Antibody side chains against an acyl carrier protein

The site on this Bacteroidota acyl carrier protein posed a mixed chemical problem. Its helices and loops set several carboxylates beside exposed hydrophobic side chains, so an antibody Fv had to accommodate both charge and nonpolar surface within one footprint. All structures and changes in binding described here came from computation, not experiment.

Target sequence: MNEEKLIEIVIEILKNAKKQIPANISMNMDLRNDLGLDSFNLAEMTVRIEDITGIDVFEAGVISTLQDAINRLK

Starting antibody: VH: EVQLVESGGGLVQPGGSLRLSCAASGFWFDIYNMNWVRQAPGKGLEWVANINLDGSEKYYVDSVRGRFTISRDNAKNSLYLQMNSLRAEDTAVYYCARERFVRGDGVFSILAYWGQGTLVTVSS VL: DIQMTQSPSTLSASVGDRVTITCRASQSISSRLAWYQQKPRKAPKLLIYKASTLASGVPSRFSGSGSGTEFTLTISSLQPDDFATYYCQQSYGFPWTFGGGTKVEIK

Predicted starting complex, target first:
């Protein structure tokens, strides 16, 4: 799992939820406040990441940003 | 640190009521479905109830339907089980369990994190 | 309801033994089966999910196999920490149901 794939997952989730997609997604964006991911979106993000990596990025604590998520995957 | 701490167990007479709580910390409570699972003394595990992440869907085992109500307060990171019309067969340790979605032949759930349980004894 | 039949109910074994526990579902549950370990006065701990996927932090001596109606949990070389009760659980349909448990005891 790399940054580009994680951003692709976020974009797909936002598209499927019919939400606005930020023009420039950066790894320091907050998952809820900047990317607009709600609880259902985050639950779906967990499933998609687990399917690829076997890791639930939220399992061991609260994370805030895409960078925090990628750090849990390394 | 992820924690699930159950409370509210105790001794109650048949026909009585009890409210169990599960305090969650160390994770985003509102992105997980939650469950109650019970275990009678010396017996196996029995799933009791499920509530989805925003509380809009609830499921119960038949033996408790109409008597027990699962609920959650996401602002307080808390899960509840209101138990009414208690019977001797409801005597058990009650566990709070955090669900995890996984993908196999479709999306489904596993019970990945469990609290330490709270004992409910229903006895005359 | 989907019934989960687990065997044996009790198993006596020595450290180093290969241990196999079987779980049978009353209907196909695909691979939607989990295995849990429980020690006395402790909460269950997830070992295996998706019938064969090892949960994080679980020793590699544990393995799972099966799909449909028949599933096995195997401990390749039993260790002192493995004396516990083991449960299978289906999450194919509500109500979710557990097997009756298998207590693994020291011989």
């Amino acid at each position: 799992m790399n940054e580009e794939k994680l951003i692709e997952i976020v974009i797909e989730i936002l598209k499927n939820a019919k939400k606005q997609i930020p023009a420039n997604i950066s790894m320091n964006m907050d998952l809820r406040n900047d990317l607009g991911l709600d609880s259902f979106n985050l639950a779906e993000m967990t499933v998609r990441i687990e399917d690829i990596t076997g890791i639930d990025v939220f399992e061991a604590g609260v994370i805030s940003t895409l960078q925090d998520a990628i750090n849990r995957l390394k | 640190e992820v924690q699930l701490v159950e409370s509210g167990g105790g001794l109650v007479q048949p026909g009585g009521s009890l409210r169990l709580s599960c305090a969650a910390s160390g994770f985003w409570f509102d992105i997980y479905n939650m469950n109650w699972v019970r275990q009678a003394p010396g017996k196996g595990l029995e799933w009791v109830a499920n509530i989805n992440l925003d509380g809009s869907e609830k499921y119960y085992v038949d033996s408790v339907r109409g008597r027990f109500t699962i609920s959650r307060d996401n602002a307080k990171n808390s899960l509840y089980l209101q138990m009414n019309s208690l019977r001797a067969e409801d005597t058990a340790v009650y566990y709070c369990a955090r669900e995890r979605f996984v993908r196999g032949d479709g999306v489904f759930s596993i019970l990945a994190y469990w609290g330490q349980g709270t004992l409910v004894t229903v006895s005359s | 309801d989907i019934q989960m039949t687990q065997s044996p109910s009790t198993l006596s074994a020595s450290v180093g033994d290969r241990v196999t526990i079987t779980c049978r579902a009353s209907q196909s549950i695909s691979s939607r089966l989990a295995w849990y370990q429980q020690k006395p006065r402790k909460a269950p701990k997830l070992l295996i999910y998706k019938a064969s996927t090892l949960a994080s932090g679980v020793p590699s001596r544990f393995s799972g196999s099966g799909s449909g109606t028949e599933f096995t949990l195997t401990i390749s070389s039993l260790q002192p920490d493995d004396f516990a009760t083991y449960y299978c659980q289906q999450s194919y349909g509500f109500p979710w149901t557990f097997g009756g448990g298998t207590k693994v005891e020291i011989k």

Residues are numbered sequentially along each chain, not by an antibody convention. Each mutant was made from, and compared with, the best design so far, called the parent sequence.

Mutant 1. Heavy-chain D30Y was predicted to be very harmful. In CDR-H1, Asp30 had formed a salt bridge with the target's Arg32 and hydrogen bonds to its Ser39. The mutant gave no reliable model of the complex, plausibly because a bulky, neutral ring could not replace a compact carboxylate.

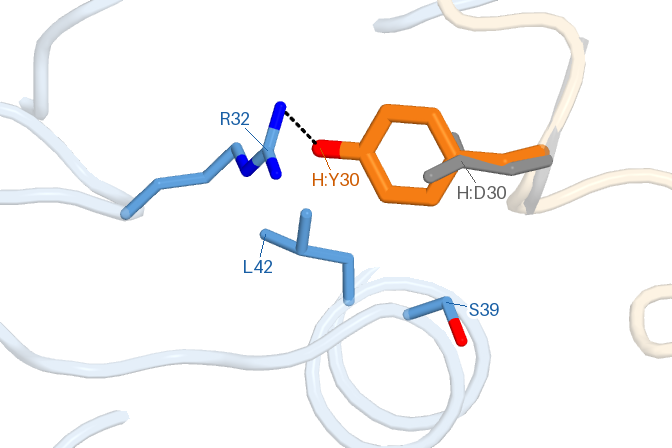
Heavy-chain D30Y with target Arg32, Ser39 and Leu42, showing the old side chain in gray, the new in orange and target residues in blue. Only one of the repeated predictions is pictured each time, with dashes for its possible hydrogen bonds; the text counts only contacts that most of the models share.

Mutant 2. Heavy-chain F27L was predicted to be harmless, though no improvement. Phe27 in CDR-H1 had only grazed target Phe58, Gly61 and Val62, and leucine still brushed the last two. Heavy-chain Phe101 gained packing on target Ala43, while heavy-chain Arg98 lost its hydrogen bond to the target's Glu59 backbone. The parent sequence was retained.

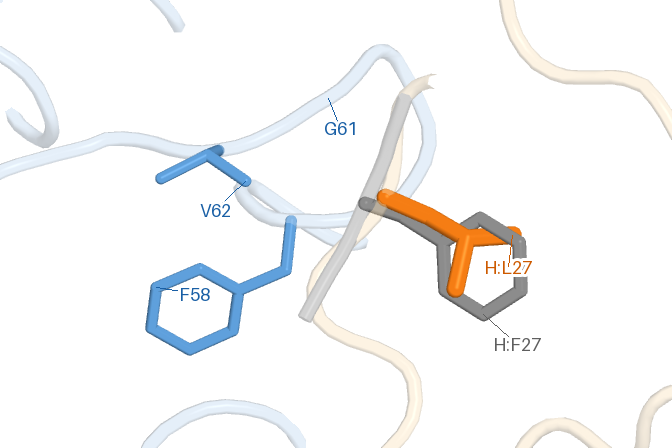
Heavy-chain F27L with target Phe58, Gly61 and Val62.

Mutant 3. Heavy-chain W28Y/V102I with light-chain S91T was computed to be strongly unfavorable, and its position on the target became uncertain. Trp28 in CDR-H1 had covered target Leu31, Arg32, Leu42, Phe58, Val62 and Ile63. Val102 in CDR-H3 had rested on target Glu50, and Ser91 in CDR-L3 had made no lasting contact. Losing the broad indole seemed the likeliest cause, but that mutation was never isolated.

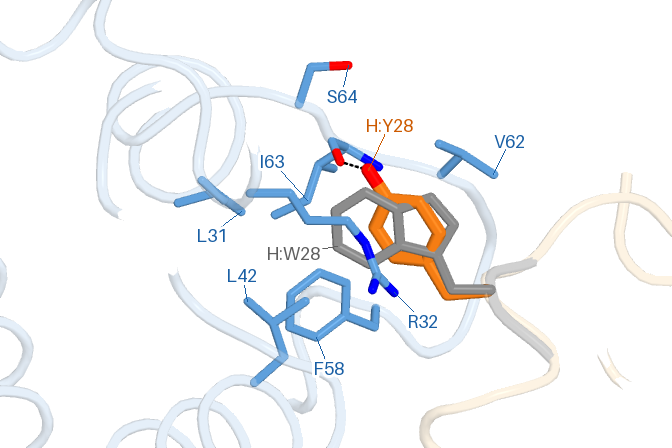
Heavy-chain W28Y with target Leu31, Arg32, Leu42, Phe58, Val62, Ile63 and Ser64.

Mutant 4. Heavy-chain I31Y was predicted to do severe harm. Ile31 in CDR-H1 had nestled against target Ser39, Leu42 and Phe58. With tyrosine, no dependable binding arrangement emerged, suggesting that this spot suited a branched aliphatic group but lacked room for a long aromatic one.

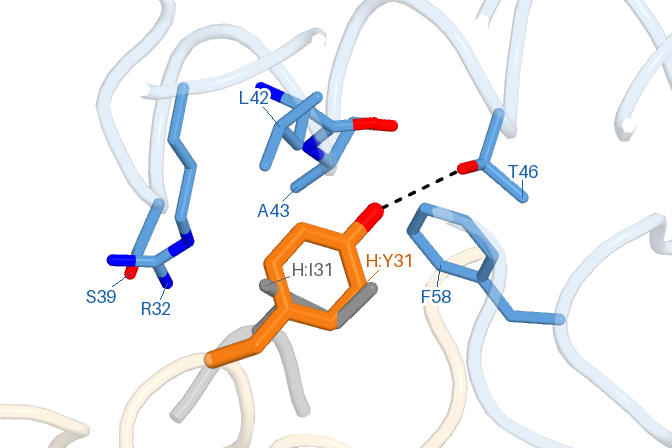
Heavy-chain I31Y with target Arg32, Ser39, Leu42, Ala43, Thr46 and Phe58.

Mutant 5. Heavy-chain F27K was computed to be neutral. Lysine exchanged the ring's glancing contacts for a hydrogen bond to target Ser64. Heavy-chain Trp28 shifted from target Val62 toward Gly61 and the Ile63 backbone, and heavy-chain Arg98 paired with target Asp56. However, heavy-chain Val2 and Tyr32 lost contacts with target Ala60 and Phe58, respectively. Gains and losses apparently cancelled, and Phe27 stayed.

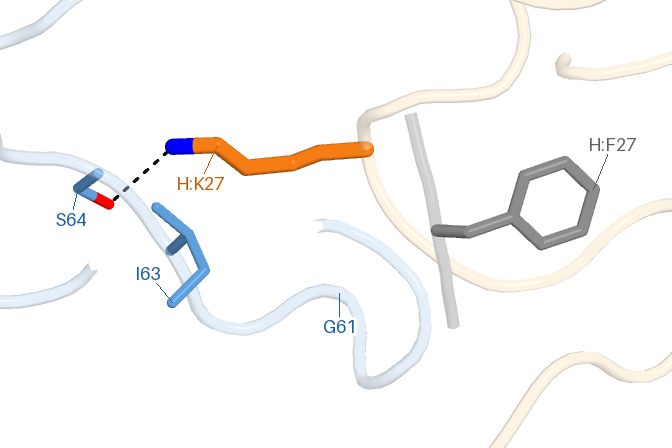
Heavy-chain F27K with target Gly61, Ile63 and Ser64, the old binder superimposed on the new pose.

Mutant 6. For heavy-chain R100G, the prediction was strongly unfavorable. From CDR-H3, Arg100 had formed salt bridges with target Glu50 and Glu59, hydrogen-bonded to the Gly54 backbone and lain against Asp56. Glycine offered neither charge nor reach and may have loosened the loop, which could explain why the mutant could not be placed with confidence.

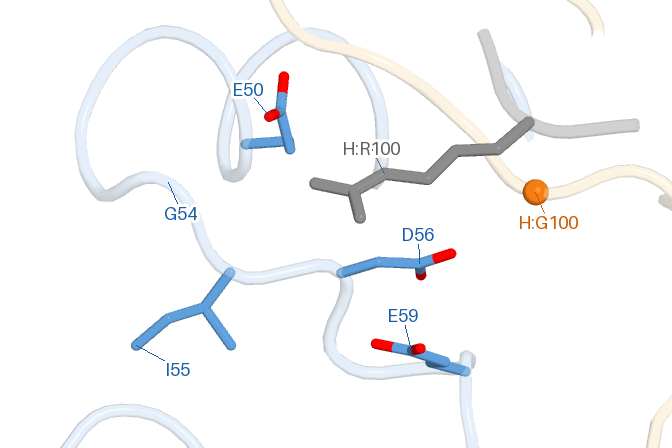
Heavy-chain R100G with target Glu50, Gly54, Ile55, Asp56 and Glu59.

Mutant 7. Heavy-chain Y32R was predicted to be helpful. Tyr32 in CDR-H1 had hydrogen-bonded to target Asp56 and the Phe58 backbone. Arginine kept the backbone bond and made a salt bridge with Asp56, probably a better match for that carboxylate. Heavy-chain Gly26 and Tyr113 gained hydrogen bonds to target Gly61 and Glu59, respectively, although heavy-chain Arg103 lost packing on target Val47 and light-chain Tyr49 lost its bond to target Glu50. This mutant became the parent sequence.

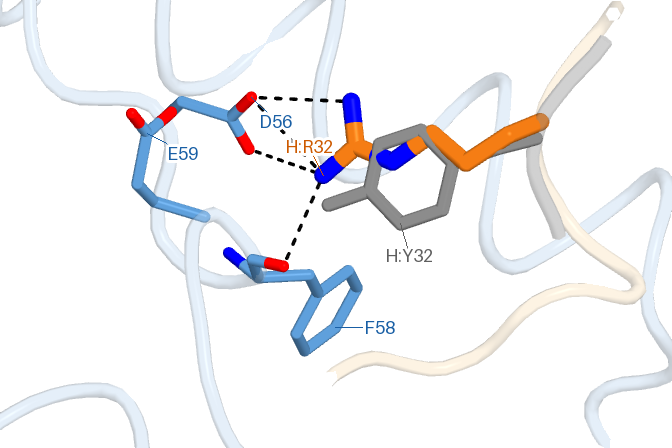
Heavy-chain Y32R with target Asp56, Phe58 and Glu59.

Mutant 8. Heavy-chain D30V was computed to be highly unfavorable and yielded no trustworthy complex. Valine was near aspartate in size, but its side chain could neither pair with target Arg32 nor hydrogen-bond to Ser39. Since both a small and a large neutral replacement had failed, the carboxylate itself appeared to matter.

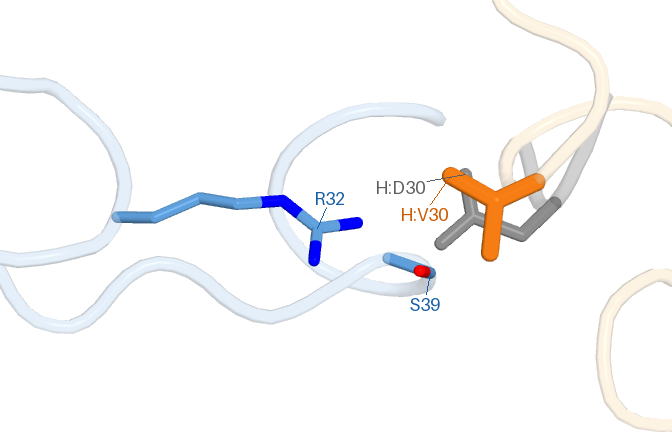
Heavy-chain D30V with target Arg32 and Ser39.

Mutant 9. Heavy-chain Y113G was predicted to be decidedly harmful, by a large margin. Tyr113, at the end of CDR-H3, had both packed against and hydrogen-bonded to target Glu59. Glycine did neither, and heavy-chain Arg98 also lost its bond to the Glu59 backbone. Removing the whole side chain may have left the base of the loop poorly supported.

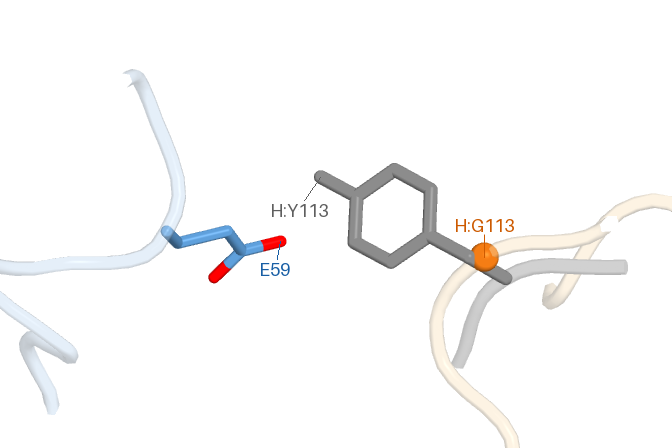
Heavy-chain Y113G with target Glu59.

Mutant 10. Heavy-chain V102I/Y113L with light-chain A55L was computed to be favorable. Ile102 skimmed target Glu50 as valine had, Leu113 gave up the contacts with target Glu59, and position 55 in CDR-L2 had no steady target contact before or after. Light-chain Tyr49 regained its hydrogen bond to Glu50. These contacts explained little, and no single mutation could be credited. Still, tyrosine at 113 was dispensable in this combination, so the earlier glycine may have suffered from missing bulk or added flexibility. All three mutations were carried forward.

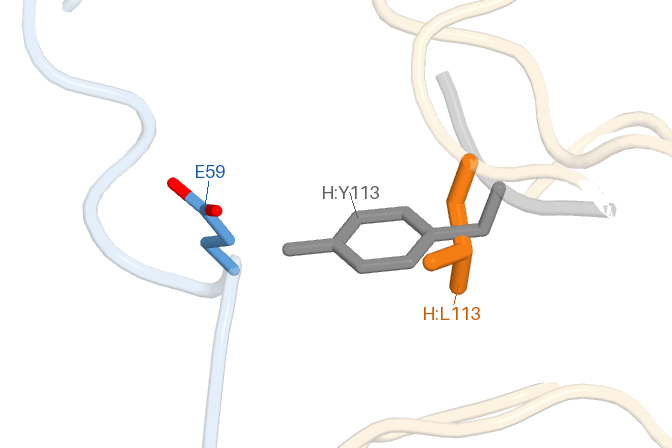
Heavy-chain Y113L with target Glu59.

Mutant 11. The reversion heavy-chain R32Y was predicted to be harmful. The salt bridge with target Asp56 became a hydrogen bond, and the backbone partner switched from target Phe58 to Glu59. Heavy-chain Gly26 lost its bond to target Gly61. New contacts from heavy-chain Arg98 and Arg100 to Glu59 apparently did not compensate, reinforcing the case for a positive charge opposite Asp56.

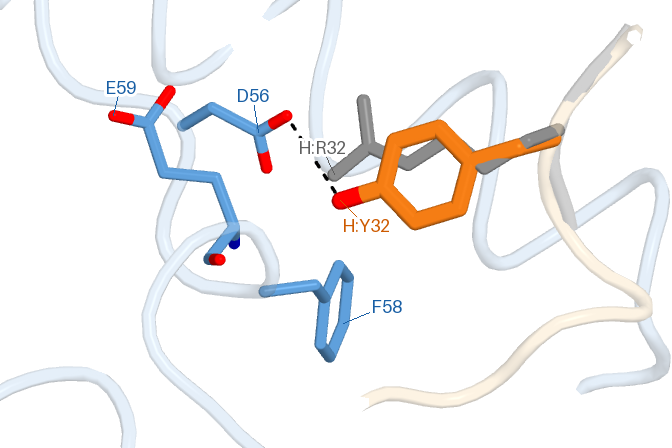
Heavy-chain R32Y with target Asp56, Phe58 and Glu59.

Mutant 12. Heavy-chain R32Y/R103L with light-chain L55G was computed to be very unfavorable. Tyr32 repeated the previous rearrangement, and heavy-chain Arg100 also lost packing on target Asp56. In CDR-H3, Arg103 had lain against target Val47 and Asp51, whereas leucine met only Asp51, with no charge to complement it. Light-chain Gly55, like leucine, stayed clear of the target. The penalty exceeded that of R32Y alone, implicating one or both added mutations.

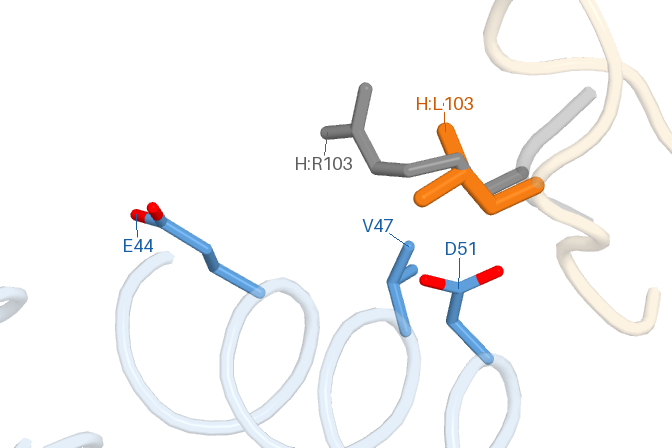
Heavy-chain R103L with target Glu44, Val47 and Asp51.

Mutant 13. Heavy-chain F27L, tried on the current parent sequence, was predicted to be severely harmful. Leucine packed on target Val62 in place of the ring's light contacts with Phe58, Glu59 and Gly61. Heavy-chain Gly26, Arg32 and Arg98 lost their hydrogen bonds to the target backbone at Gly61, Phe58 and Glu59, respectively. The same mutation had been neutral earlier, so the ring perhaps supported an arrangement that had developed since.

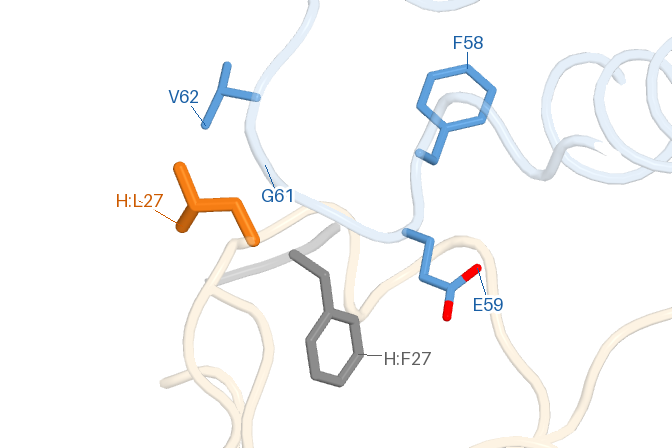
Heavy-chain F27L with target Phe58, Glu59, Gly61 and Val62.

Mutant 14. Heavy-chain R103P came out as strongly unfavorable in the computation, with no convincing placement on the target. Proline removed the long, charged side chain that had packed against target Val47 and Asp51. It also restricted the backbone, so lost contacts and a distorted CDR-H3 were both possible causes.

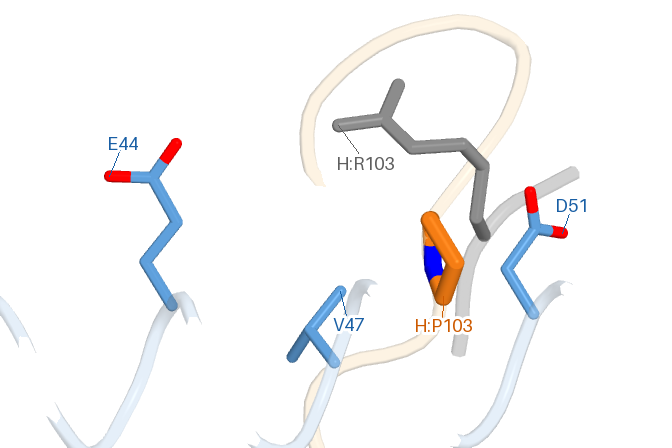
Heavy-chain R103P with target Glu44, Val47 and Asp51.

Mutant 15. Heavy-chain F101R was predicted to be helpful. Phe101 in CDR-H3 had packed on target Val47, which arginine only brushed, so direct contacts did not account for the gain. Extra positive charge near an acidic surface may have contributed. The mutation was kept.

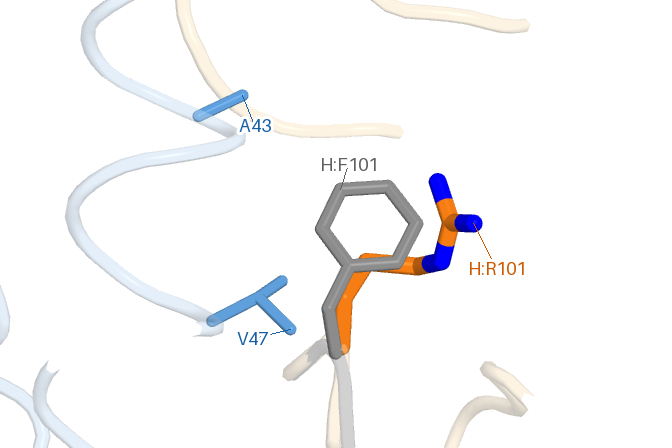
Heavy-chain F101R with target Ala43 and Val47.

This last mutant was the best overall, carrying heavy-chain Y32R/F101R/V102I/Y113L and light-chain A55L. Its interface was modelled with confidence, and it was predicted to be far better than the starting antibody.

Final antibody: VH: EVQLVESGGGLVQPGGSLRLSCAASGFWFDIRNMNWVRQAPGKGLEWVANINLDGSEKYYVDSVRGRFTISRDNAKNSLYLQMNSLRAEDTAVYYCARERRIRGDGVFSILALWGQGTLVTVSS VL: DIQMTQSPSTLSASVGDRVTITCRASQSISSRLAWYQQKPRKAPKLLIYKASTLLSGVPSRFSGSGSGTEFTLTISSLQPDDFATYYCQQSYGFPWTFGGGTKVEIK

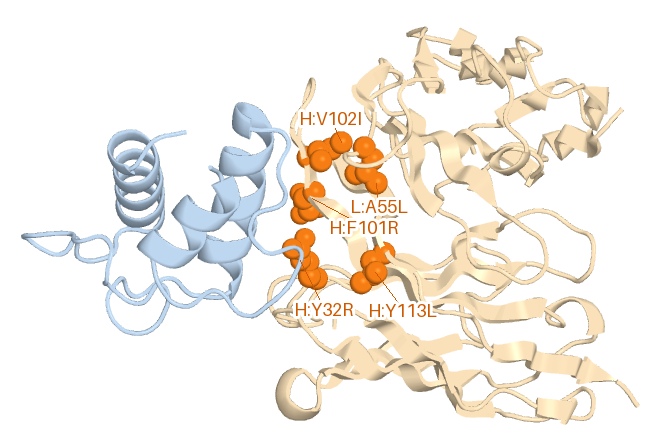
The final complex, with the target in pale blue, the antibody in pale orange and side chains that differ from the start as orange spheres.

Overall, the predictions favored a CDR-H1 matched closely to the target's nonpolar patch. Heavy-chain Trp28 and Ile31 supplied a broad ring and a compact aliphatic group against target Leu42 and Phe58, while heavy-chain Asp30 supplied a carboxylate for target Arg32 and Ser39. Against the acidic region they favored arginines: heavy-chain Arg32 and Arg98 at target Asp56, Arg100 at Glu50, and Arg103 at Glu44 and Asp51, though Arg103 also sat near the like-charged target Arg48. Arginine was preferred to phenylalanine at heavy-chain 101 as well.

The changes to avoid, by these predictions, were neutral replacements at heavy-chain 30, tyrosine at 31 or a return to it at 32, glycine at 100 or 113, and proline at 103. Heavy-chain Phe27 was best retained once the neighboring hydrogen bonds to the target's backbone were in place, even though it hardly touched the target itself.